Designing a Minibinder Against an Lrp/AsnC Family Transcriptional Regulator

The target is an Lrp/AsnC family transcriptional regulator from a bacterium.

Target sequence: MLREGRGWTSASLRWAPLFSILPAMQSVRLDATDRRILEILQAEGRLPNARIAERVGLSPPSVHERIRKLEAKGVIRGYAAMIDGARVGLRTEVYVAVALSLHRRERIEEFRTAILAMPQVLECHHLTGEEDFLLRIVVPEIGDYEDFLLHTLTRVEGVSKLKSAFVLSTLKRDTRLPLPESP
Starting binder sequence: MKKKNFKKLAKVVRKIFKYIRKVLKKKNIEFLSFEMEIGKKNASIEFEIESDDDDNDDPDHGNYYKFRFSVDDFDDDFDEFDEEFDDDDDRRRR

Modelled complex:
Amino acid sequence: MLREGRGWTSASLRWAPLFSILPAMQSVRLDATDRRILEILQAEGRLPNARIAERVGLSPPSVHERIRKLEAKGVIRGYAAMIDGARVGLRTEVYVAVALSLHRRERIEEFRTAILAMPQVLECHHLTGEEDFLLRIVVPEIGDYEDFLLHTLTRVEGVSKLKSAFVLSTLKRDTRLPLPESP
Amino acid sequence: MKKKNFKKLAKVVRKIFKYIRKVLKKKNIEFLSFEMEIGKKNASIEFEIESDDDDNDDPDHGNYYKFRFSVDDFDDDFDEFDEEFDDDDDRRRR
Repeated sequence: MLREGRGWTSASLRWAPLFSILPAMQSVRLDATDRRILEILQAEGRLPNARIAERVGLSPPSVHERIRKLEAKGVIRGYAAMIDGARVGLRTEVYVAVALSLHRRERIEEFRTAILAMPQVLECHHLTGEEDFLLRIVVPEIGDYEDFLLHTLTRVEGVSKLKSAFVLSTLKRDTRLPLPESP
Repeated sequence: MKKKNFKKLAKVVRKIFKYIRKVLKKKNIEFLSFEMEIGKKNASIEFEIESDDDDNDDPDHGNYYKFRFSVDDFDDDFDEFDEEFDDDDDRRRR
């Protein structure tokens, strides 16, 4: 992975830690112009800086510098193409609630390690409530989920309950975050 | 859980998914729930599906199907799923 270009490269995507809300990460202060730039980029990530500048009333170099700072602060985590899974043969999406038999730290870490090695699992959330984890799984066809379930997921040590919810249709999937106003 | 009981569980899972695939080819699914519990010496499955079917007037074989299966290392050989599930699956509309 080369890191030689100027500014952010697509090879440097990082996940923020989302497994604990305590202590919370410090929020970054955003002015109104930063919020407008972020709103634009969330909708049109490939819009050139000159076009963003026109919309926000700044020069292109000023927009470039603001974006660079947002990237450096981790507000912008990266840029990625959004792919329509159905058009590339990924037609089965399943949410799976998982309960572990024991809620010990070692068991949770074993589960986490196993899940991180599974490319079919696109999301894994550690949740409060009855089940411990919620997974989002995408595979080509329902038979592929059957195979994944039998050969992989049920074989993970400590899994005691699996509840599969198949996505019949997606009524809304919006990646744009509703940015809060300044205090 | 004994290896033979896991094989029974897997067989039931495969039959359920075969049925799901049949329904998906012909109908809109309105509800589907698939749940497994896996213990050290037992396991169970609950499966429930409801579909939209314009041409079925039979209320007993219509738009709804529910199935439960369990296996236990301590149970004798009261495994009813192999025969009854195959028969029920063959009778379902396409």

Nothing here has been tested at the bench: the structures and the effects on binding are all model predictions.

The starting design is the first template, and the first substitutions are I to W at position 20 and E to L at position 30. I20 sits on the binder's first helix and touches the target's I142, while E30, at the start of the first strand, only grazes L168. The double variant is predicted to be affinity-lowering, so the template stays unchanged. W20 keeps I142 and adds F166, while L30 finds no lasting partner. The contacts don't explain the loss, since the tryptophan gains a neighbor; perhaps its bulk is awkward to fit.

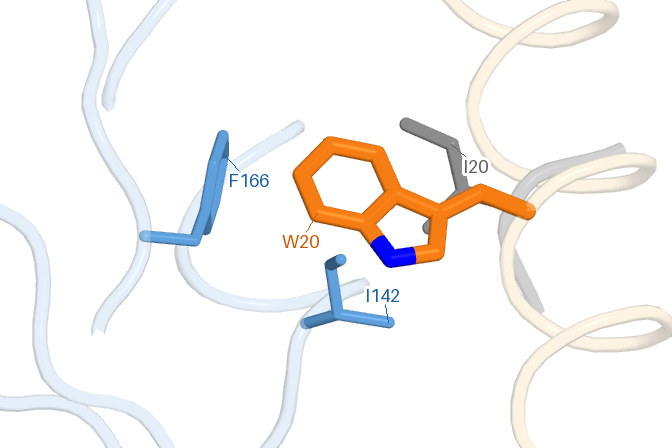
I to W at position 20, with the old side chain in gray, the new one in orange and the target's I142 and F166 in blue. These views use one predicted model apiece and draw its polar contacts as dashes; a bond that most other predictions lack is treated as absent in the text.

The next design carries F to K at position 17 and F to I at position 34. F17, in the middle of the first helix, lies against I142, Y145, E146, L149 and F166 of the target. F34, on the first strand, touches L149 and S164, and its backbone hydrogen-bonds with the backbone of S164. For this variant, predicted affinity relative to the template falls sharply, and neither substitution is kept. The model can't place the binder with confidence, so there are no new contacts to read. A plausible reason is that lysine puts a charge where an aromatic ring had mostly greasy neighbors, but the smaller isoleucine may share the blame.

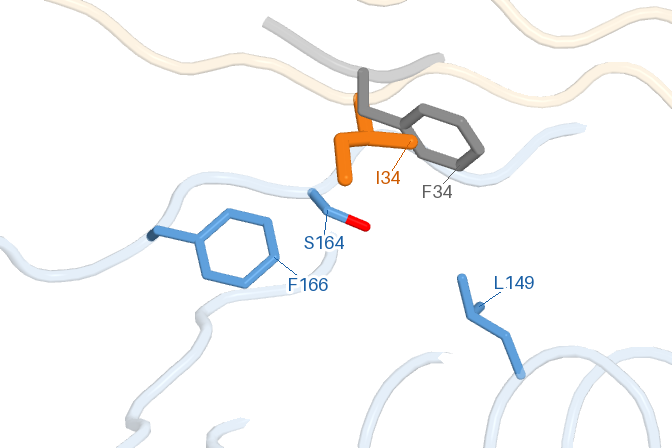
F to I at position 34, beside the target's L149, S164 and F166.

Two helix positions change next: A to L at position 10 and R to I at position 14. Both original residues rest on L150, which lies on a helix of the target. The binder bearing this pair is predicted to engage the target far less tightly than the template does, and the template stands. No reliable placement emerges here either. Leucine is much larger than alanine, so crowding near L150 is one possible cause; the loss of arginine's charge is another, and the pair can't be separated.

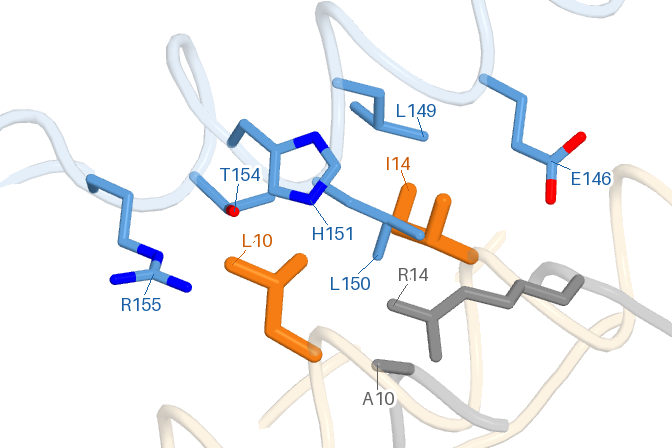
A to L at position 10 and R to I at position 14, laid onto the earlier design's pose, near the target's L150, E146 and T154.

Now position 17 goes from F to Y, and position 30 from E to Y. In the template, F17 has its five target neighbors and E30 makes only slight contact with L168. The variant is predicted to be affinity-lowering, though not drastically so, and is set aside. Y17 touches the same five residues as F17 did, and Y30 touches nothing consistently. The contact list therefore doesn't explain the drop. One possibility is that tyrosine's added hydroxyl is poorly suited to such a greasy spot.

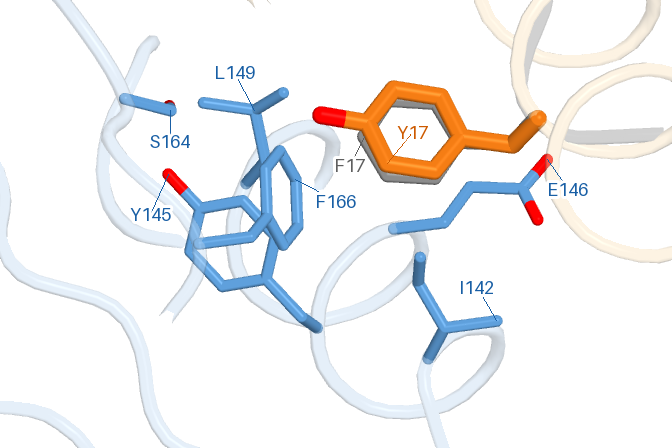
F to Y at position 17, among the target's I142, Y145, E146, L149 and F166.

The following design puts acid near one end of the helix and a base further along: F to E at position 6 and I to K at position 20. F6 lies against the target's R155, and I20 against I142. For this variant, predicted affinity relative to the template falls a long way, so both changes are dropped. E6 now barely reaches R155 and K20 has no stable partner. Elsewhere, F17 loses L149, I29 loses L168 and F34 loses its packing against S164, although E37 gains a salt bridge with K161. The likeliest reading is that charged side chains make poor replacements for greasy ones here, with the fault not assignable to either alone.

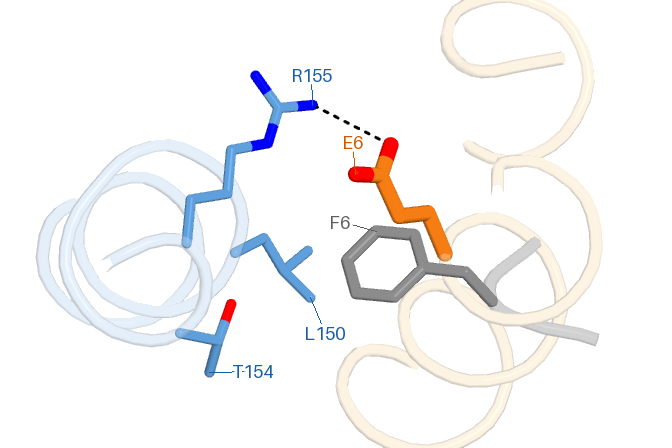
F to E at position 6, near the target's R155, L150 and T154.

Next come V to I at position 13 and L to K at position 32. V13 is a helix residue resting on L150, and L32 is a strand residue resting on F166. The binder bearing both is predicted to engage the target less tightly than the template does, and it is not carried forward. I13 still meets L150, but K32 has no settled contact, and the whole binder shifts. R21 loses I142, I29 loses L168, and F34 trades L149 for F166; L9 and F31 pick up T154 and L168. Lysine's charge is probably a poor match for the aromatic ring of F166.

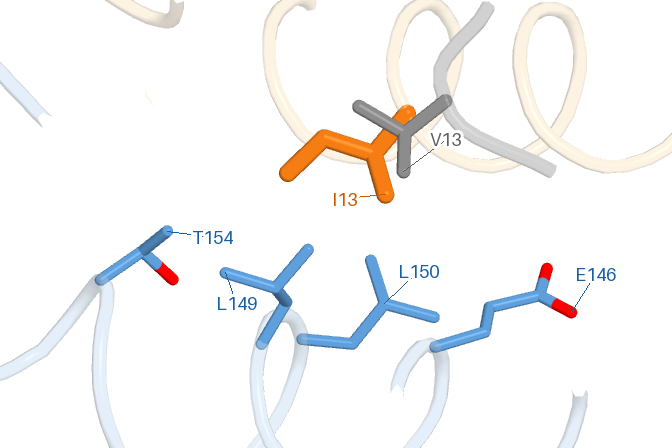
V to I at position 13, close to the target's L150, L149 and E146.

Position 17 is varied again, now F to R, together with I to M at position 38. F17 still has its five neighbors in the template, and I38, on the first strand, touches T154 while its backbone hydrogen-bonds with the backbone of S160. This variant is predicted to be strongly affinity-lowering, and the template is kept. The model gives no dependable placement. Arginine, like lysine, brings a positive charge into mostly greasy surroundings, and the nearby acid E146 evidently doesn't rescue the design; what methionine contributes can't be told.

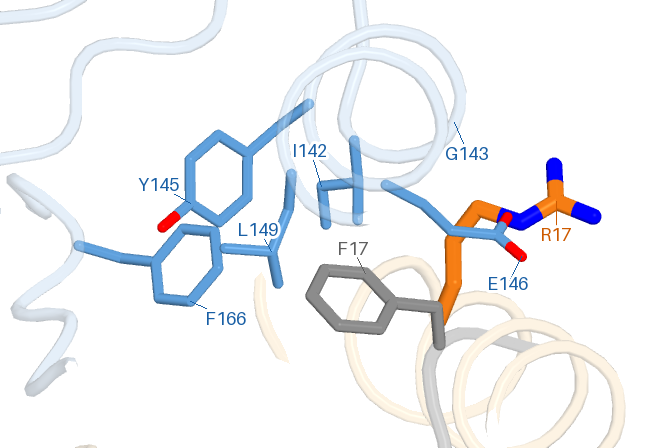
F to R at position 17, beside the target's I142, Y145, E146, L149 and F166.

The next pair is I to L at position 29 and F to H at position 34. I29, in the loop before the first strand, touches L168, and F34 touches L149 and S164 while pairing through its backbone with S164. For this variant, predicted affinity relative to the template falls severely, and the template remains as it was. Once more the binder has no trustworthy position. Since isoleucine to leucine is a mild change, the more polar histidine is the likelier culprit, but no variant here isolates it.

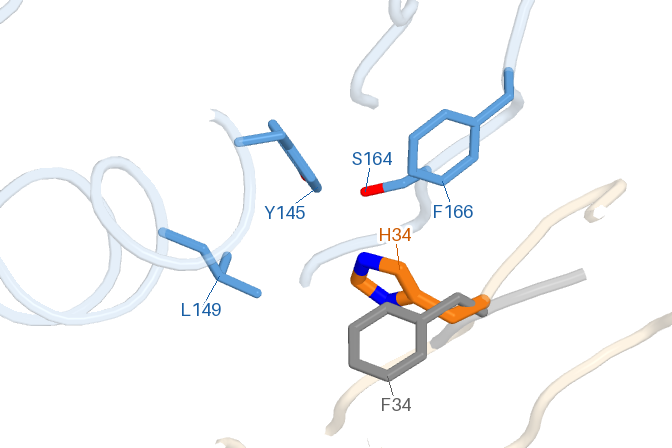
F to H at position 34, near the target's L149, S164, F166 and Y145.

Two helix phenylalanines change together next: F to M at position 6 and F to P at position 17. F6 lies against R155, and F17 against its usual five residues. The binder bearing these substitutions is predicted to engage the target far less tightly than the template does, so neither is adopted. No confident arrangement can be read. Proline is a well-known helix breaker and also removes the aromatic ring, which is probably reason enough, whatever methionine does at position 6.

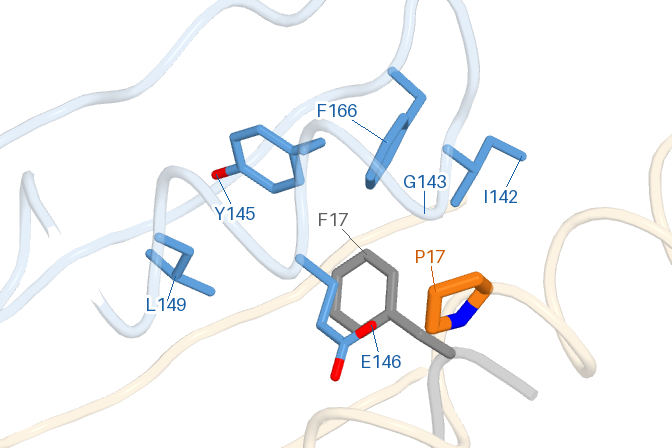
F to P at position 17, facing the target's I142, Y145, E146, L149 and F166.

The next substitutions are V to A at position 12 and M to I at position 36. V12, on the helix, has no lasting contact with the target. M36, on the strand, touches L149 and T154, and its backbone hydrogen-bonds with the backbone of L162. The variant is predicted to be affinity-preserving, and the template is left as it was. I36 keeps L149 and the backbone bond but gives up T154, and E37 loses its contact with K161. Isoleucine is still greasy, which may be why so little changes.

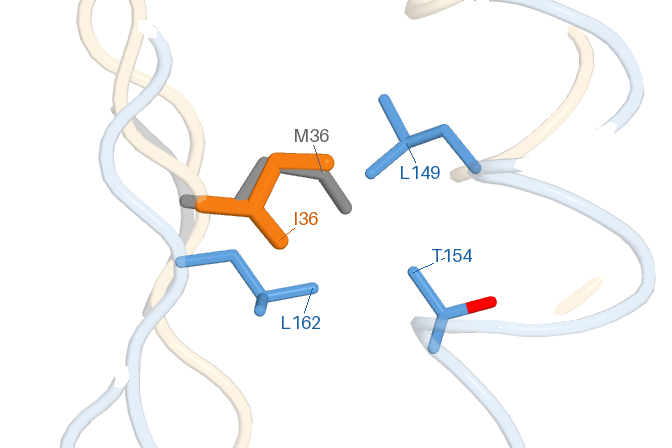
M to I at position 36, with the target's L149, T154 and L162.

Two strand positions are then changed at once: M to Q at position 36 and I to V at position 38. M36 has the contacts just described, and I38 touches T154 beside its backbone bond with S160. For this variant, predicted affinity relative to the template drops steeply, and both are discarded. Q36 hydrogen-bonds to T154 but no longer packs against L149; V38 keeps its backbone bond but loses T154. I20 gains F166, which evidently doesn't compensate. A polar side chain at 36 and a shorter one at 38 both give up greasy contact, a reasonable guess at the cause.

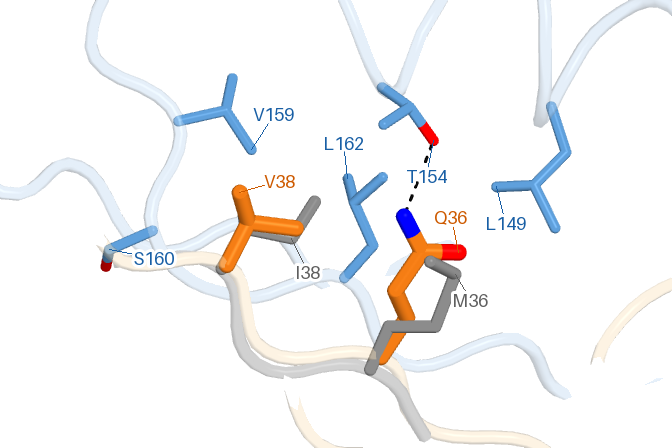
M to Q at position 36 and I to V at position 38, near the target's L149, T154, S160 and L162.

Next, S to E at position 33 joins I to L at position 38. S33 hardly meets the target's K163, while I38 holds T154 and its backbone bond with S160. The binder bearing this pair is predicted to engage the target more tightly than the template does, and it becomes the new template, with E33 and L38 carried forward. E33 now packs against K163 and forms a salt bridge with it. L38 keeps both of I38's contacts, though E37 loses K161. The new pairing of opposite charges is the likely source of the gain, but leucine's share is unknown.

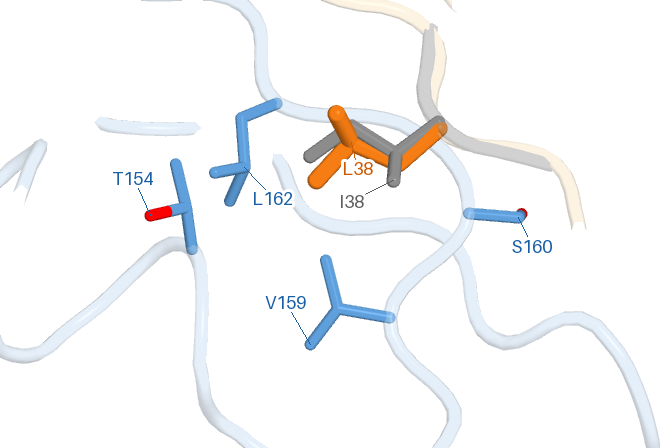
I to L at position 38, close to the target's T154, S160 and L162.

On this new template, E to N at position 30 is combined with a return of M to I at position 36. E30 only brushes L168, and M36 touches L149 and T154 while its backbone pairs with L162. This variant is predicted to be affinity-enhancing, so N30 and I36 are both kept and the template moves on again. N30 has no consistent contact; I36 holds L149 and the backbone bond but not T154, and I20 gains F166. The added greasy contact at I20 may help. The same change at 36 made little difference beside V12A, but the template has changed since, so the credit can't be assigned.

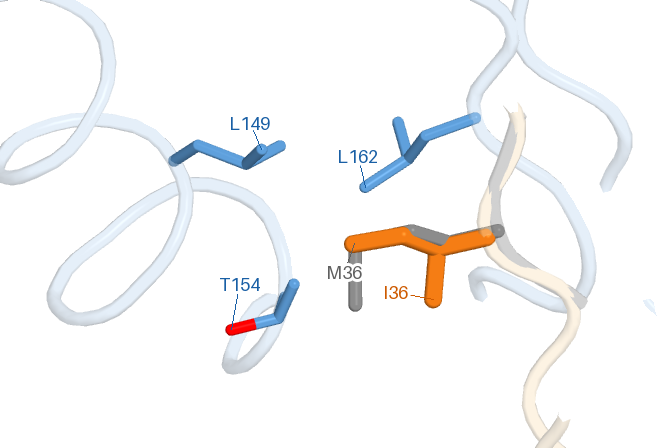
M to I at position 36 in the updated template, with the target's L149, T154 and L162.

Two aromatic substitutions follow: F to Y at position 6 and I to W at position 29. In the current template F6 makes only faint contact with L150 and T154, and I29 rests on L168. For this variant, predicted affinity relative to the template falls heavily, and neither change is retained. Yet Y6 packs against R155 and its side chain hydrogen-bonds to the backbone of L150, while W29 still touches L168. The contacts don't explain this result; tryptophan's bulk in the loop is one suspect.

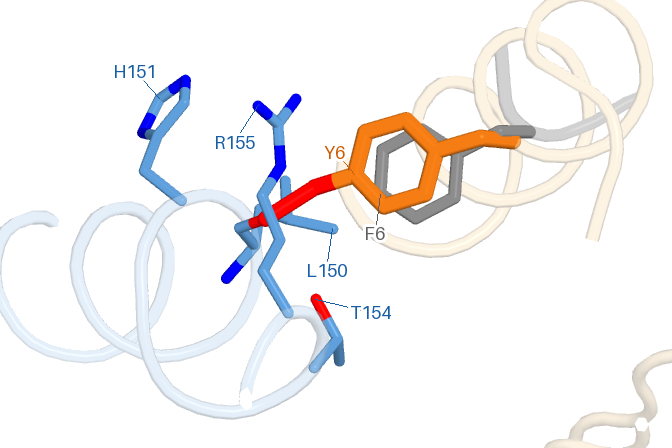
F to Y at position 6, near the target's L150, T154 and R155.

Then come E to P at position 37 and I to A at position 49. E37 lies on the first strand against K161, and I49, on the second strand, doesn't touch the target. The binder bearing both is predicted to engage the target far less tightly than the template does, and the template is unchanged. P37 merely skims S160 and K161, and A49 remains out of reach. F6 gains R155, E33 gains A165 and F34 gains Y145, while R14 loses E146. Proline fits poorly into strands and carries no charge to attract K161, so it is the likelier cause, though the smaller alanine might also weaken the binder's own packing.

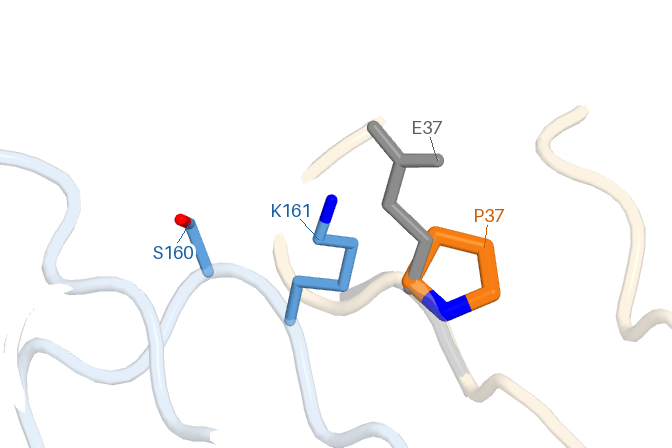
E to P at position 37, beside the target's K161 and S160.

The overall best by prediction is therefore the template that came out of the E30N and M36I step. It differs from the starting design by E30N, S33E, M36I and I38L, and is predicted to bind better than that design.

Final binder sequence: MKKKNFKKLAKVVRKIFKYIRKVLKKKNINFLEFEIELGKKNASIEFEIESDDDDNDDPDHGNYYKFRFSVDDFDDDFDEFDEEFDDDDDRRRR

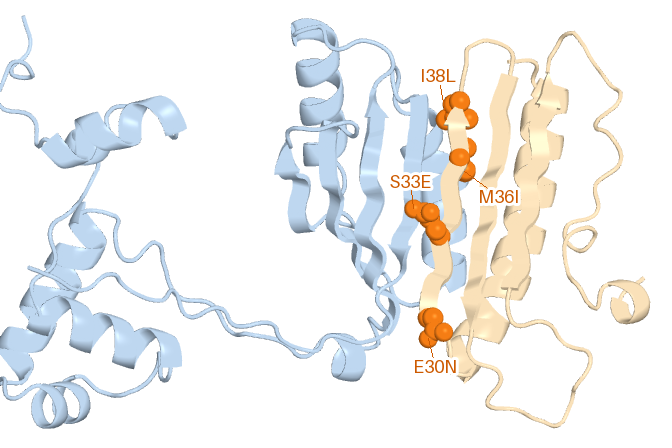
The whole final complex, with the target in pale blue, the binder in pale orange and the side chains that differ from the start as orange spheres.

What does this target want from a binder? The predictions favor a helix and a strand working together. On the helix, position 17 carries the widest contact, with I142, Y145, E146, L149 and F166, and phenylalanine is the only residue that held up there: K, R, P and even Y all came out worse, each alongside another change. Position 20 favors a mid-sized greasy side chain, since both W and K accompanied losses. Near L150, small A10 and V13 and the long R14 serve well, and the one design that altered 10 and 14 together did badly.

On the strand, alternate positions do different jobs. Positions 32, 34, 36 and 38 favor greasy side chains: leucine against F166, phenylalanine against L149 and S164, isoleucine against L149, and leucine against T154. The polar or charged replacements tried at 32, 34 and 36 all sat in weaker designs. Between them, positions 33, 35 and 37 favor glutamate, which suits the target's lysines K161 and K163; E33 and E35 form salt bridges with them. The strand's backbone also bonds with S160, L162 and S164, so proline is best avoided there.

In the loop, isoleucine at 29 is the safest choice against L168, as designs with L or W there fell, though never with that change alone. What to avoid, then, is charge in the greasy patch around F17 and L32, proline in the helix or strand, and the loss of acids facing the lysines. Because every design changed two positions at once, these remain leanings of the model, best tested one substitution at a time.